# Designing a minibinder for BrxF

The target is the bacterial BREX-3 system P-loop-containing protein BrxF.

Target sequence: MAEPLADQVLRKIGEARELYHRLILMVGPAGSGKTSALQEVSASTSAPLVNVNLELSRRMLDLTERQRALQLPRLLGEIVGEATGELVLLDNIEILFDVHLKQDPLRLLQGLSRNKTVVAAWNGSIVDGHMTYAVPDHPEYRRYPIRDFLVASPEVTT

Starting binder sequence: SRLRDFIDEYFQQIKVITRGDEAELEEALQRLLEAYFEYRRGEGLSADEALERFDEIFRDFAQ

Predicted structure:
């Protein structure tokens, strides 16, 4: 009864229509099929698929470190706002976790998801009912209760 | 320490070496970001291996 990741995401997009934060996070390790699933969802919905690491970096190249930290929320909002339609797909979001940029990545994504349905690939894991990014000794480590977003996960076999 | 300041250290260099060619800039930037975030995730790329990968990228575009 394994549900393909793209089908999980499509179902969660439907569930999100009635929510305050229309955010779906695909949570799994790198190489777990998240990009392929996003490509399938993009083809199925015509929603734009954005490489966040690349698109933010391109817009921040000429900024100072202070300007990057101050302007990142606006720049990300512009990337998402300029995307056509009611659904946007975000891949490669690791730059949001950079400590020098001083952002809260989940709060950023939740904010964006008030105005559009947002699906994002999250290179992390679910541990004890919490979503994590990185490991506890890493400066970018984050641990969030699973609240105010929906989760899709790659199939894990034992 | 150079990898801690990746954005400040390498964004300016990438602009110089690609000489404003937008397609080359995008390709080089994507390769740098991939290597950098592989290192940051701790997925088997050491700091020295990441820096060596950066040197390869800069050599490829400096030719």
């Amino acid at each position: 009864m394994a549900e393909p990741l793209a089908d999980q995401v499509l179902r969660k997009i439907g569930e999100a229509r009635e929510l305050y934060h229309r955010l779906i996070l695909m949570v799994g390790p790198a190489g777990s099929g998240k990009t392929s699933a996003l490509q399938e969802v993009s083809a199925s919905t015509s929603a734009p698929l954005v490489n966040v690491n690349l698109e933010l970096s391109r817009r921040m190249l000429d900024l100072t470190e202070r300007q990057r930290a101050l302007q990142l929320p606006r720049l990300l909002g512009e990337i998402v706002g300029e995307a056509t339609g009611e659904l946007v797909l975000l891949d490669n979001i690791e730059i949001l976790f950079d400590v020098h940029l001083k952002q809260d990545p989940l709060r950023l994504l939740q904010g964006l998801s008030r105005n559009k349905t947002v699906v994002a690939a999250w290179n992390g894991s679910i541990v004890d009912g919490h979503m994590t990014y990185a490991v506890p000794d890493h400066p970018e480590y984050r641990r969030y209760p699973i609240r105010d977003f929906l989760v899709a996960s790659p199939e894990v076999t034992t | 320490s150079r990898l801690r300041d990746f954005i400040d250290e390498y964004f300016q260099q990438i602009k110089v070496i690609t000489r404003g060619d937008e397609a080359e800039l995008e390709e080089a930037l994507q390769r740098l970001l991939e290597a950098y975030f592989e290192y940051r995730r701790g997925e088997g790329l050491s700091a020295d291996e990441a820096l060596e990968r950066f040197d390869e990228i800069f050599r490829d575009f400096a030719q």

All structures and binding outcomes here are computed rather than measured.

## Trial 1: Ile29, Ala33, His40

How would binding shift with isoleucine in place of the binder's Leu29, alanine in place of Leu33 and histidine in place of Arg40?

Result: It would likely weaken sharply against the reference, the best design so far. In the binder's second helix, Leu29 and Leu33 cover target Asn53, Leu54, Ser57 and Arg58, while Arg40 pairs with target Glu140. The variant has no reliable placement, perhaps because both packing and charge suffer.

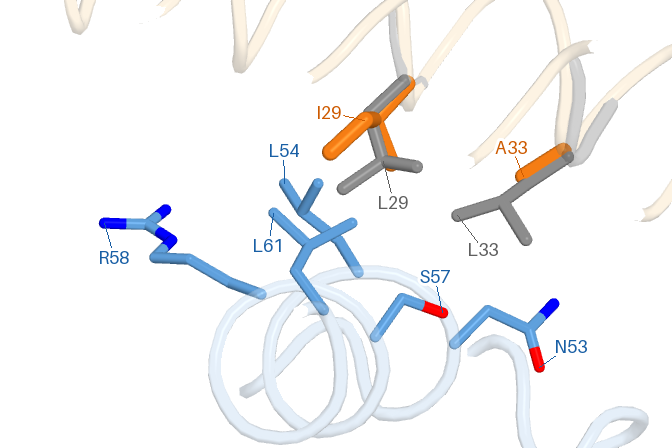
Ile29 and Ala33 (orange) and the old side chains (gray), overlaid on the reference pose by target Asn53, Leu54 and Arg58 (blue). Only one of the repeated predictions is pictured each time, with dashes for its possible hydrogen bonds; the text goes by what most predictions agree on, which may be fewer bonds.

## Trial 2: Phe22, Phe33

Does phenylalanine in place of both Glu22 and Leu33 compromise recognition?

Result: Yes, predicted recognition is badly compromised. Glu22 has no lasting contact, but Leu33 rests on target Asn53, where a rigid ring may not fit.

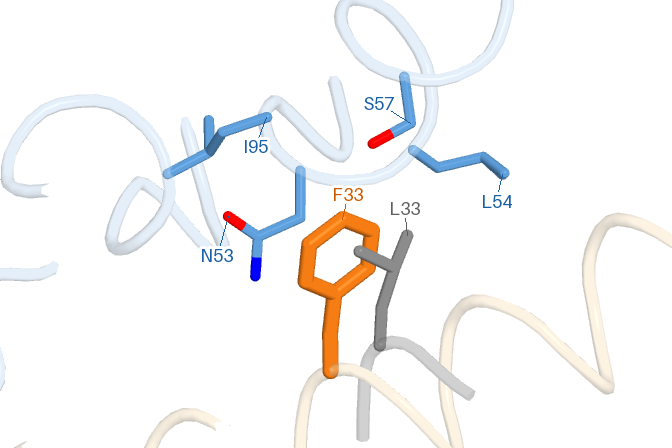
Phe33 with target Asn53, Leu54, Ser57 and Ile95.

## Trial 3: Ala11, Val29

With alanine in place of Phe11 and valine in place of Leu29, is the variant a worse binder?

Result: Yes, far worse in the prediction. Phe11, in the first helix, lies against target Ser57, Met60, Leu61 and Arg68. Shrinking it and Leu29 together may leave gaps.

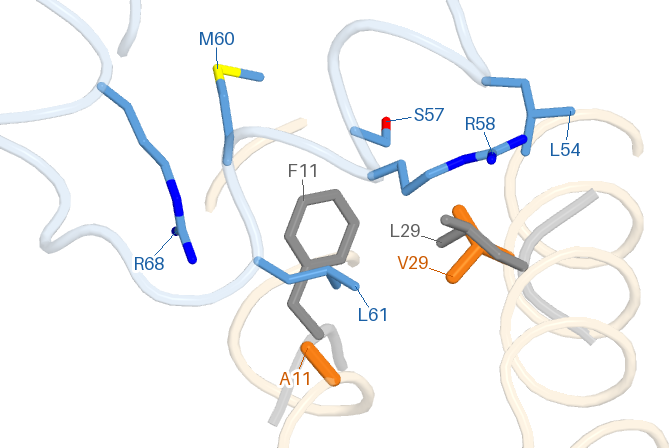
Ala11 and Val29 overlaid on the reference pose near target Ser57, Arg58 and Leu61.

## Trial 4: Met11, Leu37

Is binding lost with methionine in place of Phe11 and leucine in place of Phe37?

Result: Yes, predicted binding declines steeply. Phe37, in the second helix, covers target Asn53, Glu94 and Ile95. Leucine is also hydrophobic but may lack the ring's reach, although Met11 could also be responsible.

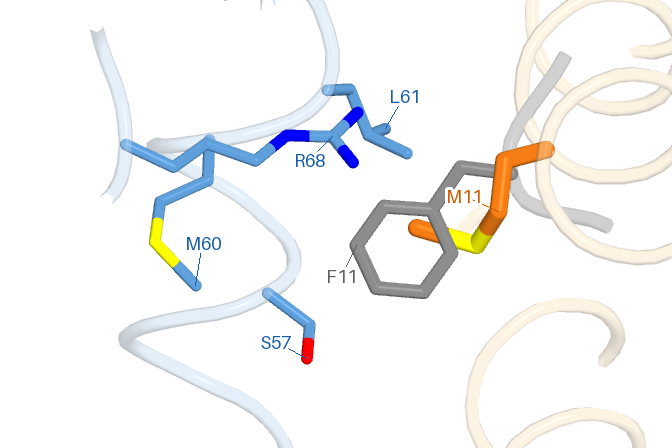
Met11 with target Ser57, Met60, Leu61 and Arg68.

## Trial 5: Tyr40, Asp43

How would binding shift with tyrosine in place of Arg40 and aspartate in place of Glu43?

Result: It would probably weaken greatly. Glu43, in a loop, only grazes target Ala30, so the likelier cause is that neutral tyrosine cannot keep the salt bridge to target Glu140.

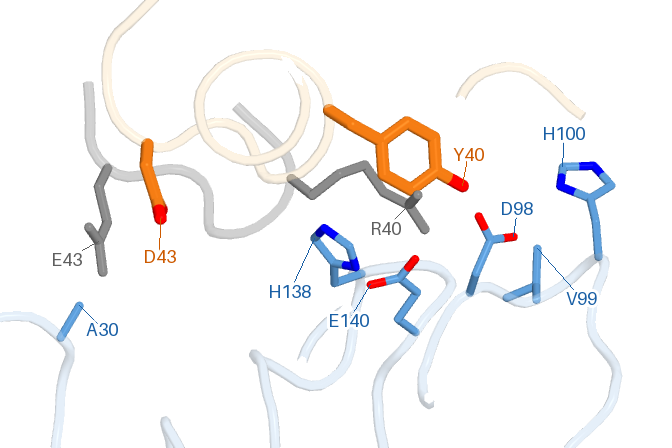
Tyr40 and Asp43 with target Ala30, His138 and Glu140.

## Trial 6: Lys8, His11, Tyr40

Do lysine in place of Asp8, histidine in place of Phe11 and tyrosine in place of Arg40 compromise recognition?

Result: Yes, severely, in the model. Asp8 sits near target Glu65 and pairs with target Arg68, which could repel lysine. Position 40 again loses its charge, so no single cause stands out.

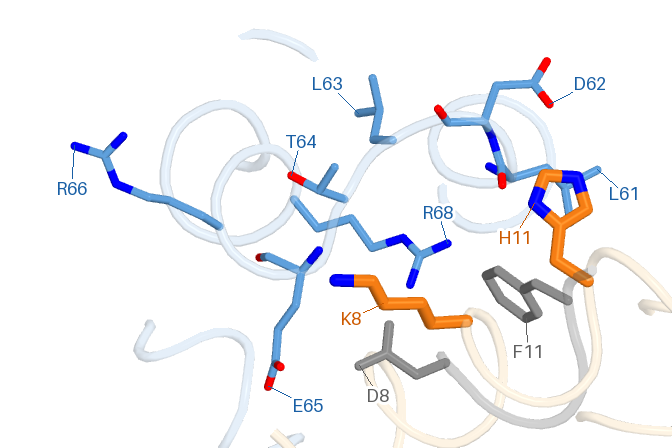
Lys8 and His11 overlaid on the reference pose near target Leu61, Glu65 and Arg68.

## Trial 7: Ile25, Val29

With isoleucine in place of Leu25 and valine in place of Leu29, is the variant a worse binder?

Result: Yes, it is predicted to be much worse. Leu25 meets target Leu61, one turn from Leu29. Both replacements branch close to the backbone, which may spoil the fit and suits a helix less well.

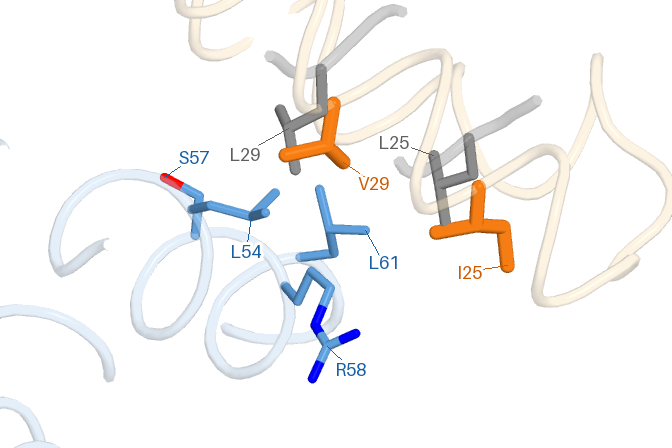
Ile25 and Val29 with target Leu54, Arg58 and Leu61.

## Trial 8: Gln11, Tyr37, Lys40

Is binding lost with glutamine in place of Phe11, tyrosine in place of Phe37 and lysine in place of Arg40?

Result: No, predicted binding is gained, and this becomes the reference. Tyr37 keeps the old ring's contacts. Lys40 still pairs with target Glu140 and adds a hydrogen bond involving the backbone, to target His138. Gln11 retains only target Leu61, so the ring at 11 is dispensable here. No replacement can be credited alone.

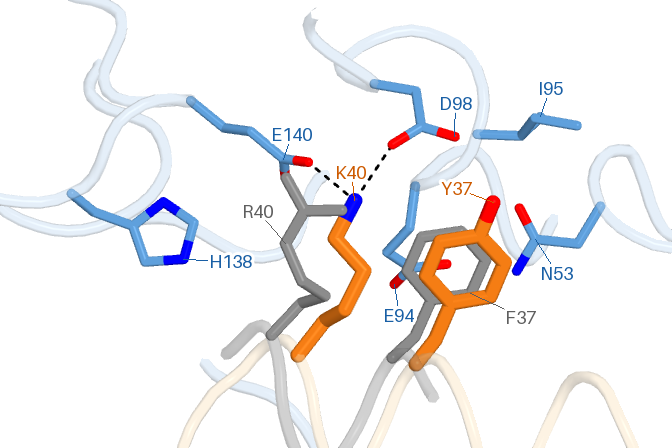
Tyr37 and Lys40 with target Asn53, Ile95, His138 and Glu140.

## Trial 9: Leu22, Pro33, Ser37

How would binding shift with leucine in place of Glu22, proline in place of Leu33 and serine in place of Tyr37?

Result: It would likely fall sharply. Glu22 pairs with target Arg58 in this reference, which leucine cannot do. Proline probably disrupts the second helix, and serine offers little to cover target Ile95.

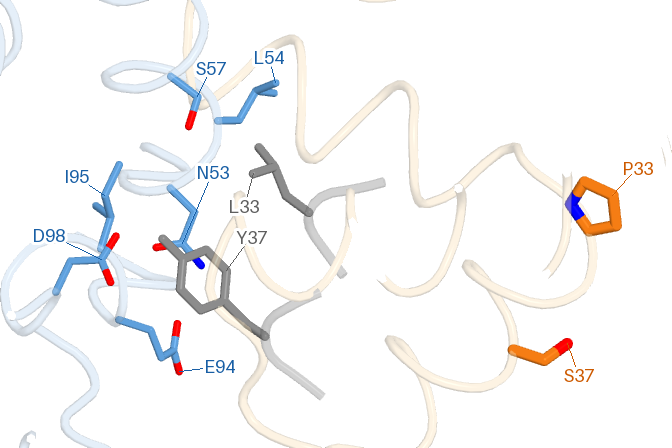
Pro33 and Ser37 overlaid on the reference pose near target Asn53, Leu54 and Ile95.

## Trial 10: Tyr4, Arg29

Do tyrosine in place of Arg4 and arginine in place of Leu29 compromise recognition?

Result: Yes, modelled recognition suffers heavily. Arg4, in the first helix, only brushes target His100. The stronger suspect is Arg29, which brings positive charge to a packing site beside target Arg58.

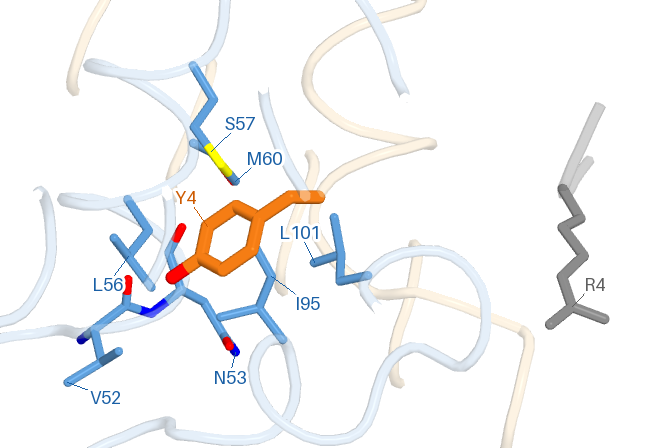
Tyr4 overlaid on the reference pose near target Met60, Ile95 and Leu101.

## Trial 11: Glu12, Tyr30

With glutamate in place of Gln12 and tyrosine in place of Gln30, is the variant a worse binder?

Result: No, they are predicted to be comparable, and the reference stays. Position 12 loses its hydrogen bond to the backbone of target Leu61, but binder Gln11 picks one up, perhaps compensating. Gln30 rests on target Leu54, whereas Tyr30 only skims it and target Asn51.

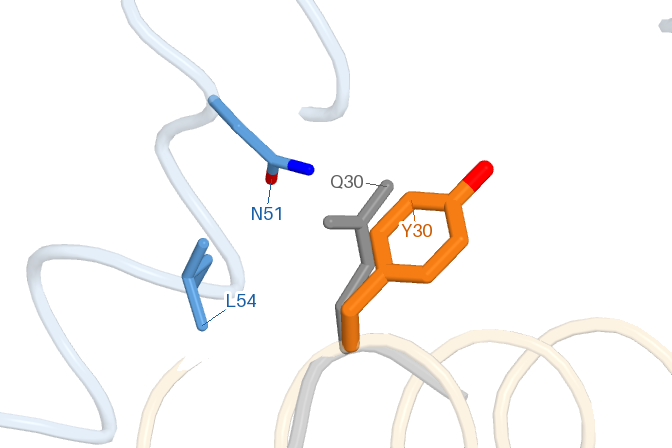
Tyr30 with target Asn51 and Leu54.

## Trial 12: Asn12, Glu40

Is binding lost with asparagine in place of Gln12 and glutamate in place of Lys40?

Result: Yes, computed binding drops steeply. Losing Gln12's hydrogen bond was tolerable in trial 11, which points to Glu40: its charge should repel target Glu140.

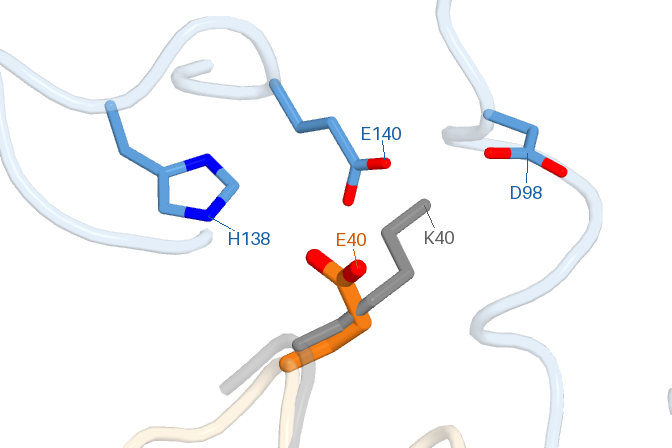
Glu40 overlaid on the reference pose near target Asp98, His138 and Glu140.

## Trial 13: Gln4, Trp26

How would binding shift with glutamine in place of Arg4 and tryptophan in place of Glu26?

Result: It would probably weaken greatly. Glu26 lies near target Glu55 and pairs with target Arg58, a polar setting that may not accommodate bulky tryptophan. Losing Arg4's charge could also matter.

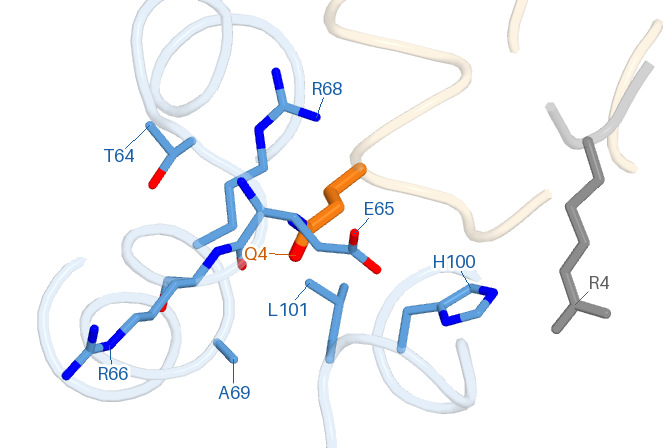
Gln4 overlaid on the reference pose near target Glu65, Arg68 and His100.

## Trial 14: Leu8, Glu30

Do leucine in place of Asp8 and glutamate in place of Gln30 compromise recognition?

Result: No, predicted recognition improves, and both replacements carry forward. Leu8 gives up the salt bridge to target Arg68 and only grazes it and target Glu65. Glu30 still rests on target Leu54, while Lys40 loses its hydrogen bond. The contacts do not explain the gain.

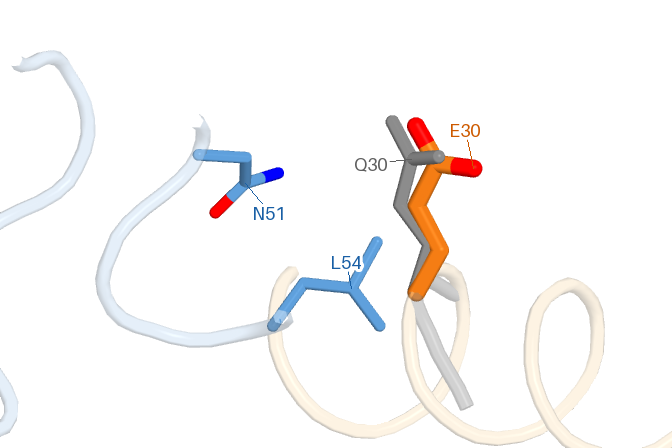
Glu30 with target Asn51 and Leu54.

## Trial 15: Leu7, Ala24

With leucine in place of Ile7 and alanine in place of Glu24, is the variant a worse binder?

Result: No, it is predicted to be far better and becomes the reference. Ile7 meets target Leu61 and Arg68, yet neither new residue makes a lasting contact. Elsewhere, binder Arg4 settles against target Asp98 and binder Arg41 regains a salt bridge to target Glu94. Leucine and alanine both favor helices, so the benefit may be indirect.

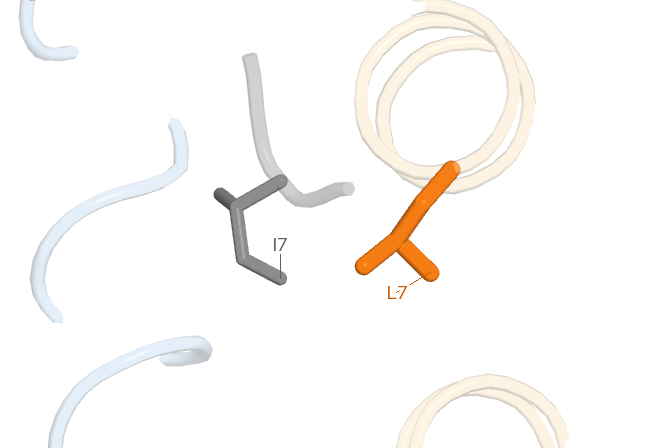
Leu7 with the old binder overlaid on the new pose, and no target residue near enough to draw.

## Trial 16: Ser26, Asp43

Is binding lost with serine in place of Glu26 and aspartate in place of Glu43?

Result: No, predicted binding is preserved, and the reference stays. Ser26 removes a like charge near target Glu55 and hydrogen-bonds to target Arg58. However, binder Arg41 loses its salt bridge and position 43 no longer brushes target Ala30, so the effects may cancel.

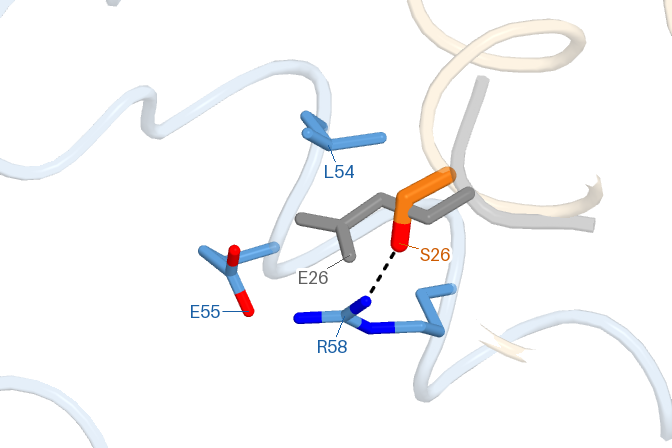
Ser26 with target Leu54, Glu55 and Arg58.

## What BrxF wants from a binder

The best design comes from trial 15 and is predicted to bind far better than the start. It carries Leu7, Leu8, Gln11, Ala24, Glu30, Tyr37 and Lys40.

Final binder sequence: SRLRDFLLEYQQQIKVITRGDEAALEEALERLLEAYYEYKRGEGLSADEALERFDEIFRDFAQ

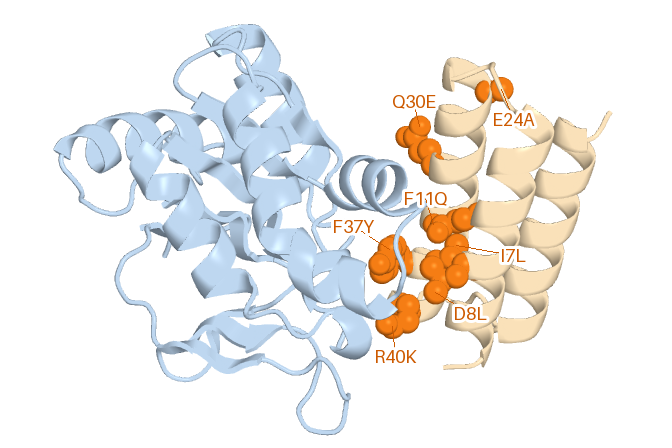
The final complex, with the target pale blue, the binder pale orange and side chains that differ from the start as orange spheres.

The predictions favor leucines at binder positions 25, 29 and 33 along the target helix from Asn53 to Leu61, and an aromatic ring at 37 over target Asn53, Glu94 and Ile95. Around this core they favor positive side chains facing the target's acids: Arg4 with Glu65 and Asp98, Lys15 with Asp62, Lys40 with Glu140, and Arg41 with Glu94. Glutamine at 11 or 12 can hydrogen-bond to the backbone of target Leu61.

They disfavor reshaping the core leucines, inserting proline into the helix, losing the ring at 37, adding bulk at 26, and removing or reversing the charge at 40. Because replacements always come in groups, each positional preference remains an inference.